Designing a nanobody against a Bacillota thioredoxin family protein

Target, a thioredoxin family protein from Bacillota: MKEITYFYLKGCPYCRKADVLIERLIGENPHFADIPITKIEESENPEIAESYDYYYVPCLWIGQEKLHEGAPTKEQMRKALERALEE

Starting nanobody, numbered sequentially along the chain: QVQLVESGGSLVQPGGSLRLSCAASGRSISNMVIGWFRQAPGKEREFVAAIRWRKDKTNYADSAKGRFTLSRDNTKNTVYLQMNSLKPDDTAVYYCAAADGKSFFDDEDMYRYWGQGTQVTVSS

Folding the sequences together gives this model.
Amino acid sequence: MKEITYFYLKGCPYCRKADVLIERLIGENPHFADIPITKIEESENPEIAESYDYYYVPCLWIGQEKLHEGAPTKEQMRKALERALEE
Amino acid sequence: QVQLVESGGSLVQPGGSLRLSCAASGRSISNMVIGWFRQAPGKEREFVAAIRWRKDKTNYADSAKGRFTLSRDNTKNTVYLQMNSLKPDDTAVYYCAAADGKSFFDDEDMYRYWGQGTQVTVSS
């Protein structure tokens, strides 16, 4: 299973929506709870955030593979979590 | 911490052009997004455009696309808003604002620092 890097900003409504959707998806499939998710606040970690090519949060990555950028849907979050369980 | 001072607002004729300046001071803005908002009389403040300082990347509201251009002068810590083809509907107080981070927002609540505004009037 693969680690997700999740860039966010405090106060961002889309990031709050992503958090809610991920919690809901974990409730529907407990295997999603095993995925390591490292949340990084971009304003507190500017050099780390700058090393990734994105301009909208929430933004999700496995290594340098971008899984999602911007306003989230449940299906987009599900696909990101499923991608982390692959292989 | 960050102080923003707008300048360049004036009276112009329809079809005219105007360049607004936003000078930043206080601390480094290299890890910030600088935006322009405007408020017409009796209306809510609305997003115009934003520039990400570090990568010189821009984002424009639909009303600004094709007419307004953002640029920056790194040596003066200044953002410029070039406004062309001005219309009476562009009459407003224009505000410079800054947000920590690198991500774009059109929501004014994401911007922590604000200038006092500069009046732009396009004659009716």
């Amino acid at each position: 299973m693969k680690e997700i890097t999740y860039f966010y900003l405090k106060g961002c409504p889309y990031c709050r929506k992503a958090d809610v959707l991920i919690e809901r998806l974990i409730g529907e499939n407990p295997h999603f709870a095993d995925i390591p998710i490292t949340k990084i606040e971009e304003s507190e970690n500017p050099e780390i955030a700058e090393s990734y090519d994105y301009y909208y949060v929430p933004c999700l990555w496995i290594g340098q593979e971008k899984l999602h950028e911007g306003a989230p849907t449940k299906e987009q979050m599900r696909k990101a979590l499923e991608r982390a369980l692959e292989e | 911490q960050v102080q923003l001072v707008e300048s360049g607002g004036s009276l112009v004729q329809p079809g005219g052009s105007l360049r607004l300046s936003c000078a930043a001071s206080g601390r480094s803005i290299s890890n910030m997004v600088i935006g322009w908002f405007r408020q017409a009389p009796g209306k809510e403040r609305e997003f115009v455009a934003a520039i990400r300082w570090r990568k010189d990347k821009t984002n424009y509201a639909d009303s600004a696309k094709g007419r307004f251009t953002l640029s920056r002068d790194n040596t003066k810590n200044t953002v410029y808003l070039q406004m062309n083809s001005l219309k009476p509907d562009d009459t407003a107080v224009y505000y410079c604002a800054a947000a920590d981070g690198k991500s774009f927002f059109d929501d004014e609540d994401m911007y922590r620092y604000w200038g006092q505004g500069t009046q732009v009037t396009v004659s009716s």

All structures and binding outcomes here are computed predictions, with no affinity measurements behind them.

Q: With the starting nanobody as the reference, what do the substitutions K57I in CDR2 and S103L and F104L in CDR3 do?

A: Predicted affinity decreases sharply. In the reference, K57 rests on target Y55, S103 hydrogen-bonds to target E42, and F104 lies against target Y55 and Y56 while pairing its backbone with that of Y55. The variant cannot be placed reliably, but losing the serine hydroxyl and the aromatic ring plausibly costs both polar and packing contacts.

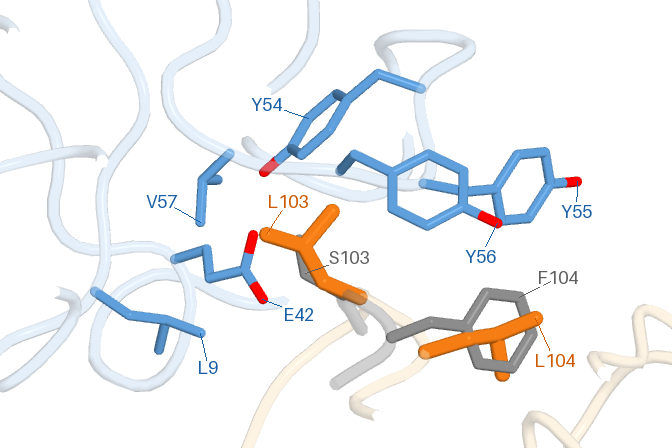
S103L and F104L overlaid on the reference pose near target E42, Y55 and Y56, with old side chains gray, new ones orange and target residues blue. Here and below, any dashes link polar atoms that lie close in one sampled model; only those that persist from model to model count as bonds in the text.

Q: What about K57R, S103D and F104L?

A: This trial also scores far below the reference, with no dependable pose. Arginine preserves the charge at binder position 57, but aspartate at 103 would put an acid beside target E42. Repulsion is a reasonable guess, although the F104 ring is again missing.

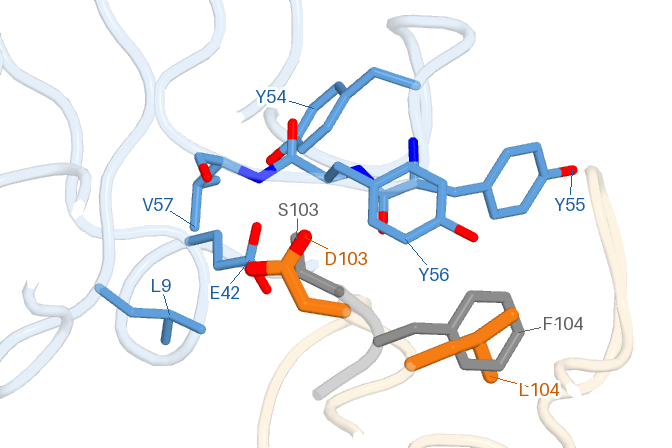
S103D and F104L overlaid on the reference pose beside target E42, Y55 and Y56.

Q: How does the binder fare with R54S and N59D in CDR2, plus S103G?

A: It is predicted to bind much more weakly. The substitutions remove the groups that form R54's salt bridge to target E47 and S103's side-chain hydrogen bond to target E42, while N59 only grazes target Y56 to begin with. The new pose is uncertain, but a more negative binder may suit this acidic surface poorly.

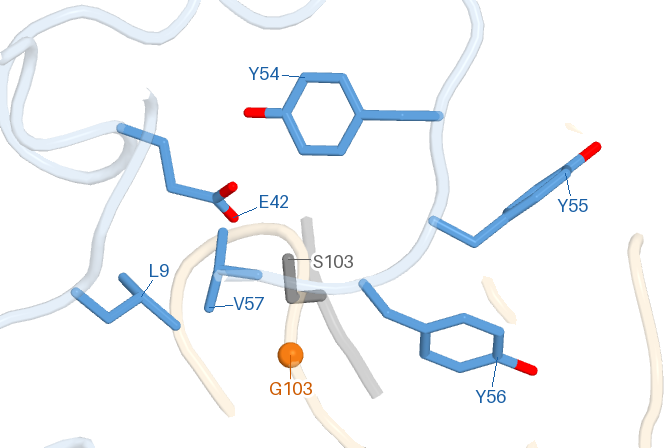
S103G with target E42, Y56 and V57.

Q: What follows from N31Y in CDR1 with F104I and F105L in CDR3?

A: A large predicted loss. Y31 keeps the contact with target P46 and reaches target E50. I104 retains the backbone hydrogen bond to target Y55 but stops packing against either tyrosine. Where F105 covers target L9, C12 and V57, leucine reaches only L9. Smaller side chains seem to fill this surface less well, though CDR2 salt bridges also change.

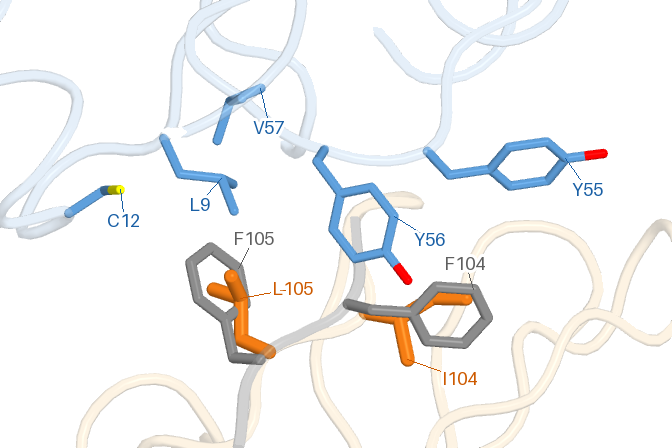
F104I and F105L among target L9, C12, Y55, Y56 and V57.

Q: How do N31H, R52N and K55R compare with the reference?

A: Predicted affinity increases, and this variant becomes the reference. H31 still meets target P46, and N52 stays against target Y55 while giving up R52's salt bridge to target E50. Binder R55 keeps lysine's bridge to E50, adds a hydrogen bond to that residue's backbone and lies against target Y55. Arginine's broad, flat charged group may explain the gain, which comes despite R54 losing its bridge to target E47, but no substitution is tested alone.

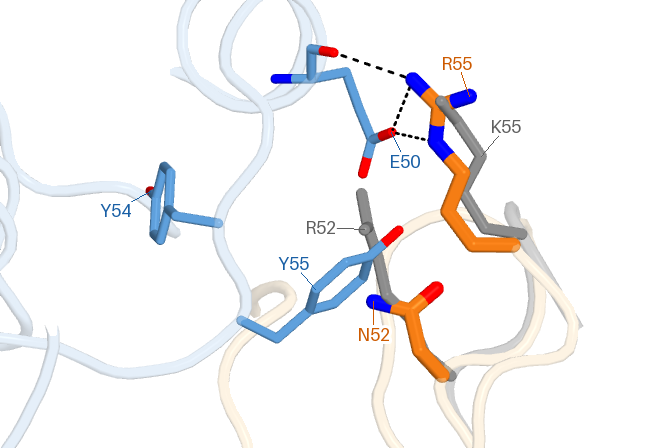
K55R and R52N beside target E50, Y54 and Y55.

Q: Building on that design, what do R55Y, K102R, F104I and F105W give?

A: The variant scores far below the reference and has no reliable pose. In the reference, K102 of CDR3 hydrogen-bonds to the backbone of target A49, Y52 and Y54. A site suited to lysine's compact ammonium group may not accept arginine, though the loss of R55's charge and the replacement of both phenylalanines could matter as much.

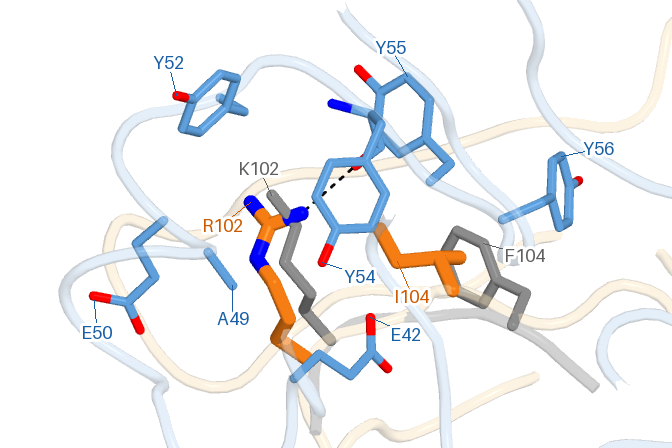
K102R and F104I near target A49, Y52, Y54 and Y55.

Q: What is the effect of H31Q, G101M, F105Y and D107V?

A: Predicted affinity decreases greatly. In CDR3, M101 reaches target L9, Y105 exchanges target V57 for Y14, and V107 loses a faint contact with target P13. Q31 leaves target P46, and binder R55 loses its hold on target E50 and Y55. New contacts, including salt bridges from R54 to target E50 and D53, apparently do not compensate.

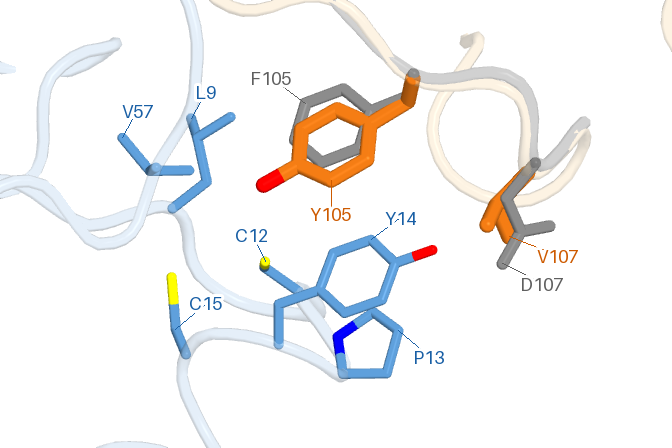
F105Y and D107V with target C12, P13, Y14 and V57.

Q: Where do R55K, D100L, S103N and F105N leave the binder?

A: It is predicted to bind far more weakly, with its placement unresolved. Polar asparagine seems a poor replacement for F105 against the hydrophobic target residues L9, C12 and V57. D100 has only glancing contacts to lose, but the bonds from S103 to target E42 and from R55 to target E50 may suffer.

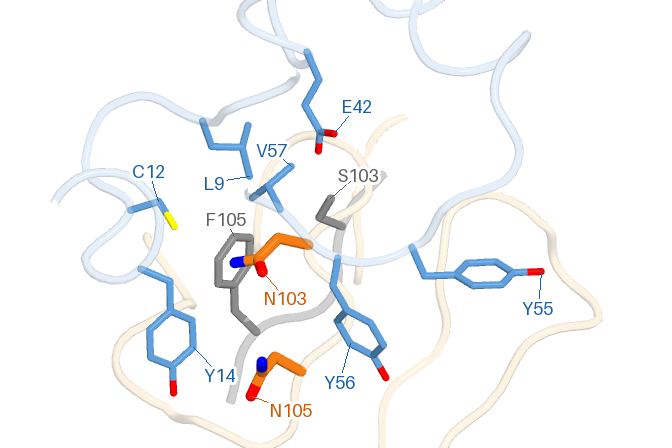
S103N and F105N near target L9, C12, E42 and V57.

Q: What happens with S28T, W53F and D100K, one in each CDR?

A: Predicted affinity is about unchanged, so the reference stays. Binder positions 28 and 53 make no lasting contact before or after, and position 100 only brushes target L9 and S43. That peripheral location may be why even a charge reversal is tolerated.

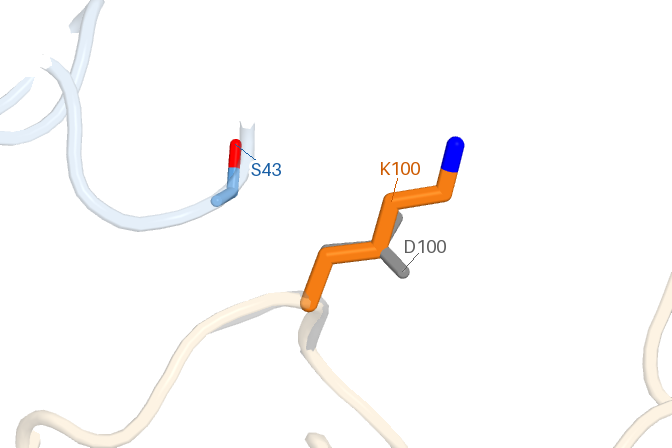
D100K beside target S43.

Q: And with R55H, K57V, K102E and M110Y?

A: The predicted loss is large, and no trustworthy pose emerges. Glutamate cannot donate K102's hydrogen bonds to the target backbone, and the trial strips positive charge from a binder facing acidic residues. Tyrosine may also fit poorly where M110 of CDR3 nestles against target L9, G11 and C12.

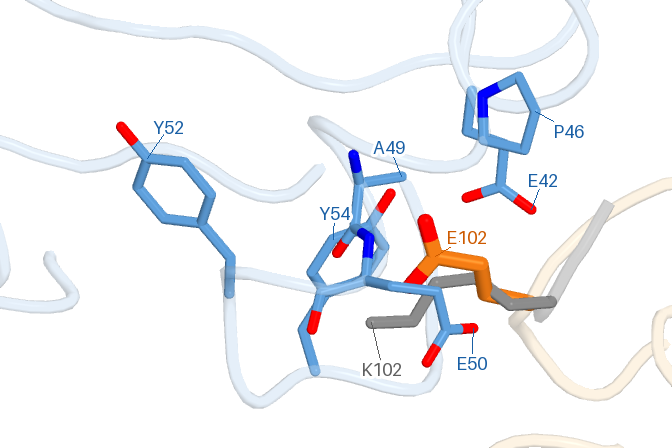
K102E overlaid on the reference pose among target E42, A49, Y52 and Y54.

Q: What comes of combining W53F, D56G, A99L and D100K?

A: This design is predicted to bind more tightly, and all four substitutions pass into the reference. F53 and G56 make no stable target contact, L99 newly grazes target L9, and K100 remains peripheral. Binder R54 gains a salt bridge to target E50. Since W53F and D100K make little difference alongside S28T, D56G or A99L probably contributes, perhaps through charge or loop shape. Their direct contacts explain little.

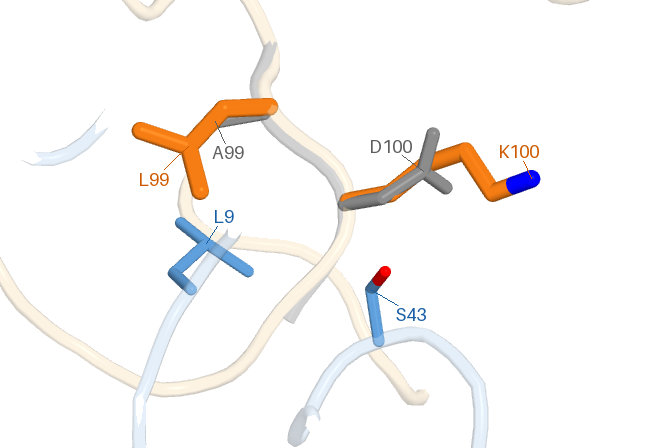
D100K and A99L near target L9 and S43.

Q: Against this new reference, how do R54Y, R55K and G101N score?

A: Far below it. Both arginine salt bridges to target E50 disappear, leaving binder Y54 just skimming target E47 and K55 resting on E50. N101 presses against target L9 and E42, the binder shifts, and F104 and F105 lose some packing. Either the missing bridges or added bulk at 101 could be responsible.

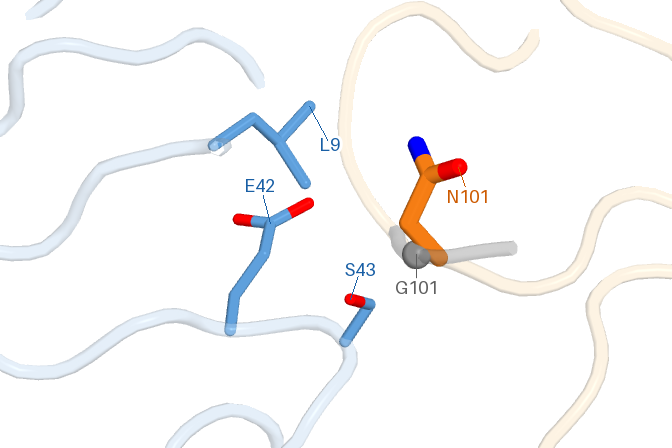
G101N with target L9, E42 and S43.

Q: What do R55K, K57R and F104V produce?

A: A steep predicted loss. K55 and R57 both touch target Y55, but neither binder position 54 nor 55 now bridges to target E50. V104 keeps its backbone bond to target Y55 yet packs only against Y56, and S103 loses its packing on target Y56 and V57. Preserving charge and hydrophobicity appears insufficient when side-chain shapes change.

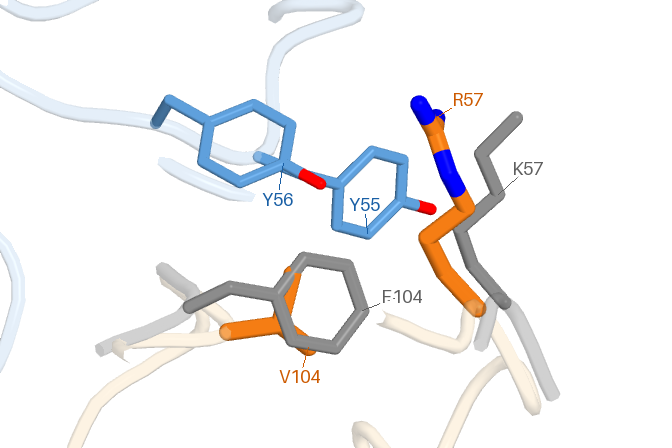
F104V and K57R beside target Y55 and Y56.

Q: How does the reference respond to R55T, K100R, G101A and K102S?

A: Predicted affinity decreases markedly, and the pose is too uncertain to read. Threonine cannot replace R55's salt bridge to target E50, and serine is probably too short to reach the target backbone groups that K102 engages. The effects at binder positions 100 and 101 cannot be separated from these.

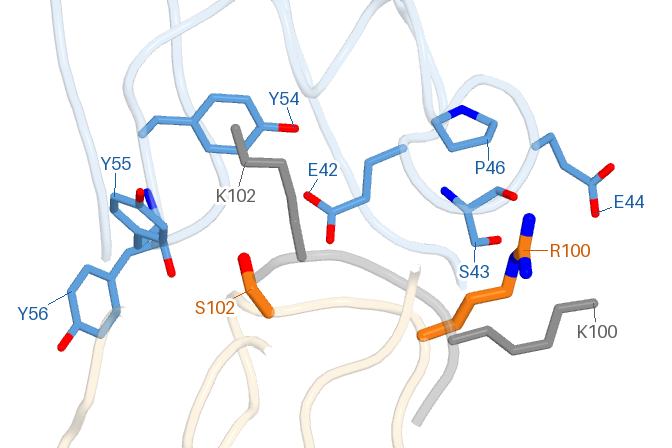
K102S and K100R overlaid on the reference pose near target E42, S43 and Y54.

Q: What is the result of K57F, N59V and G101H?

A: The binder is predicted to bind much more weakly. F57 loses lysine's contact with target Y55, and V59 cannot make the hydrogen bond that N59 offers target Y56 in the reference. H101 gains packing on target L9, E42 and S43, but binder N52 and R55 also leave target Y55. The added contacts seem not to repay CDR2's loosened grip on the tyrosines.

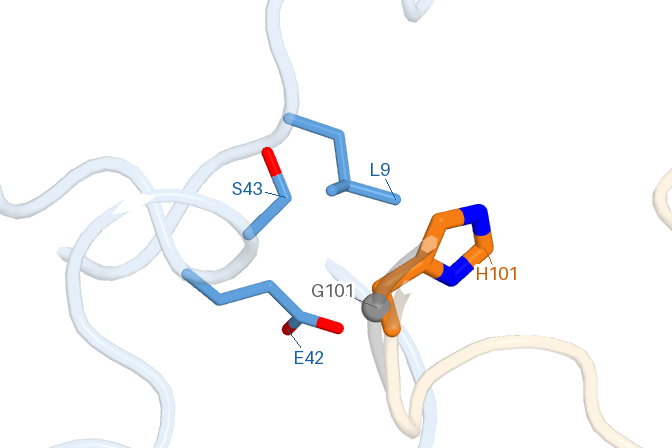
G101H among target L9, E42 and S43.

Q: How do R54A, G101Y and K102V fare?

A: They score far below the reference, without a credible pose. Alanine removes R54's bridge to target E50, and valine lacks K102's hydrogen-bonding tip. Tyrosine at 101 may also crowd the loop where glycine passes target E42 and S43.

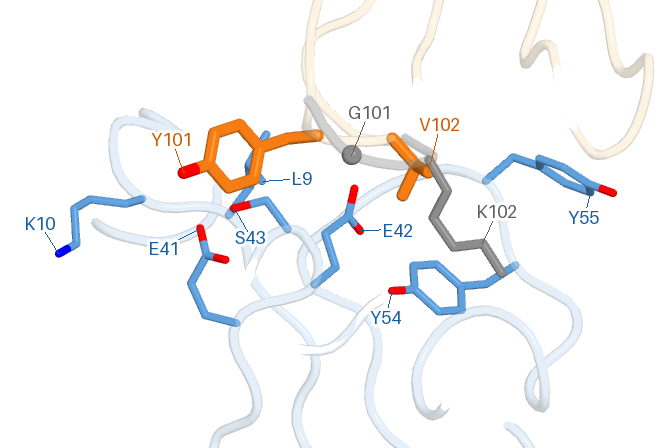
K102V and G101Y overlaid on the reference pose near target L9, E42, S43 and Y54.

The best design carries N31H, R52N, W53F, K55R, D56G, A99L and D100K. It has a confidently modelled interface and is predicted to bind much more tightly than the starting nanobody.

Final sequence: QVQLVESGGSLVQPGGSLRLSCAASGRSISHMVIGWFRQAPGKEREFVAAINFRRGKTNYADSAKGRFTLSRDNTKNTVYLQMNSLKPDDTAVYYCAALKGKSFFDDEDMYRYWGQGTQVTVSS

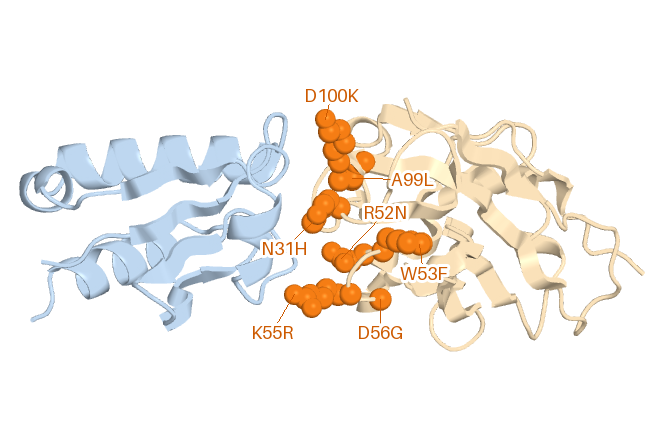
The final complex, with the target pale blue, the binder pale orange and side chains that differ from the start as orange spheres.

The predictions favor an intact CDR3 core. Lysine at 102 bonds to the backbone of target A49, Y52 and Y54, and serine at 103 bonds to target E42. Phenylalanine at 104 covers target Y55 and Y56, while F105 and M110 supply hydrophobic packing around target L9 and C12.

In CDR2, they favor arginines at 54 and 55 facing target E50, with N52, R55 and K57 against target Y55 and N59 hydrogen-bonding to target Y56. In CDR1, H31 rests on target P46. Peripheral binder positions 53, 56, 99 and 100 leave room for change, including the removal of acidic side chains.

Because substitutions come in groups, each individual preference is an inference. With that caution, the predictions argue against placing acids at the interface, shortening the CDR2 arginines, enlarging G101 or replacing any of binder residues 102 to 105, even with a chemically similar side chain.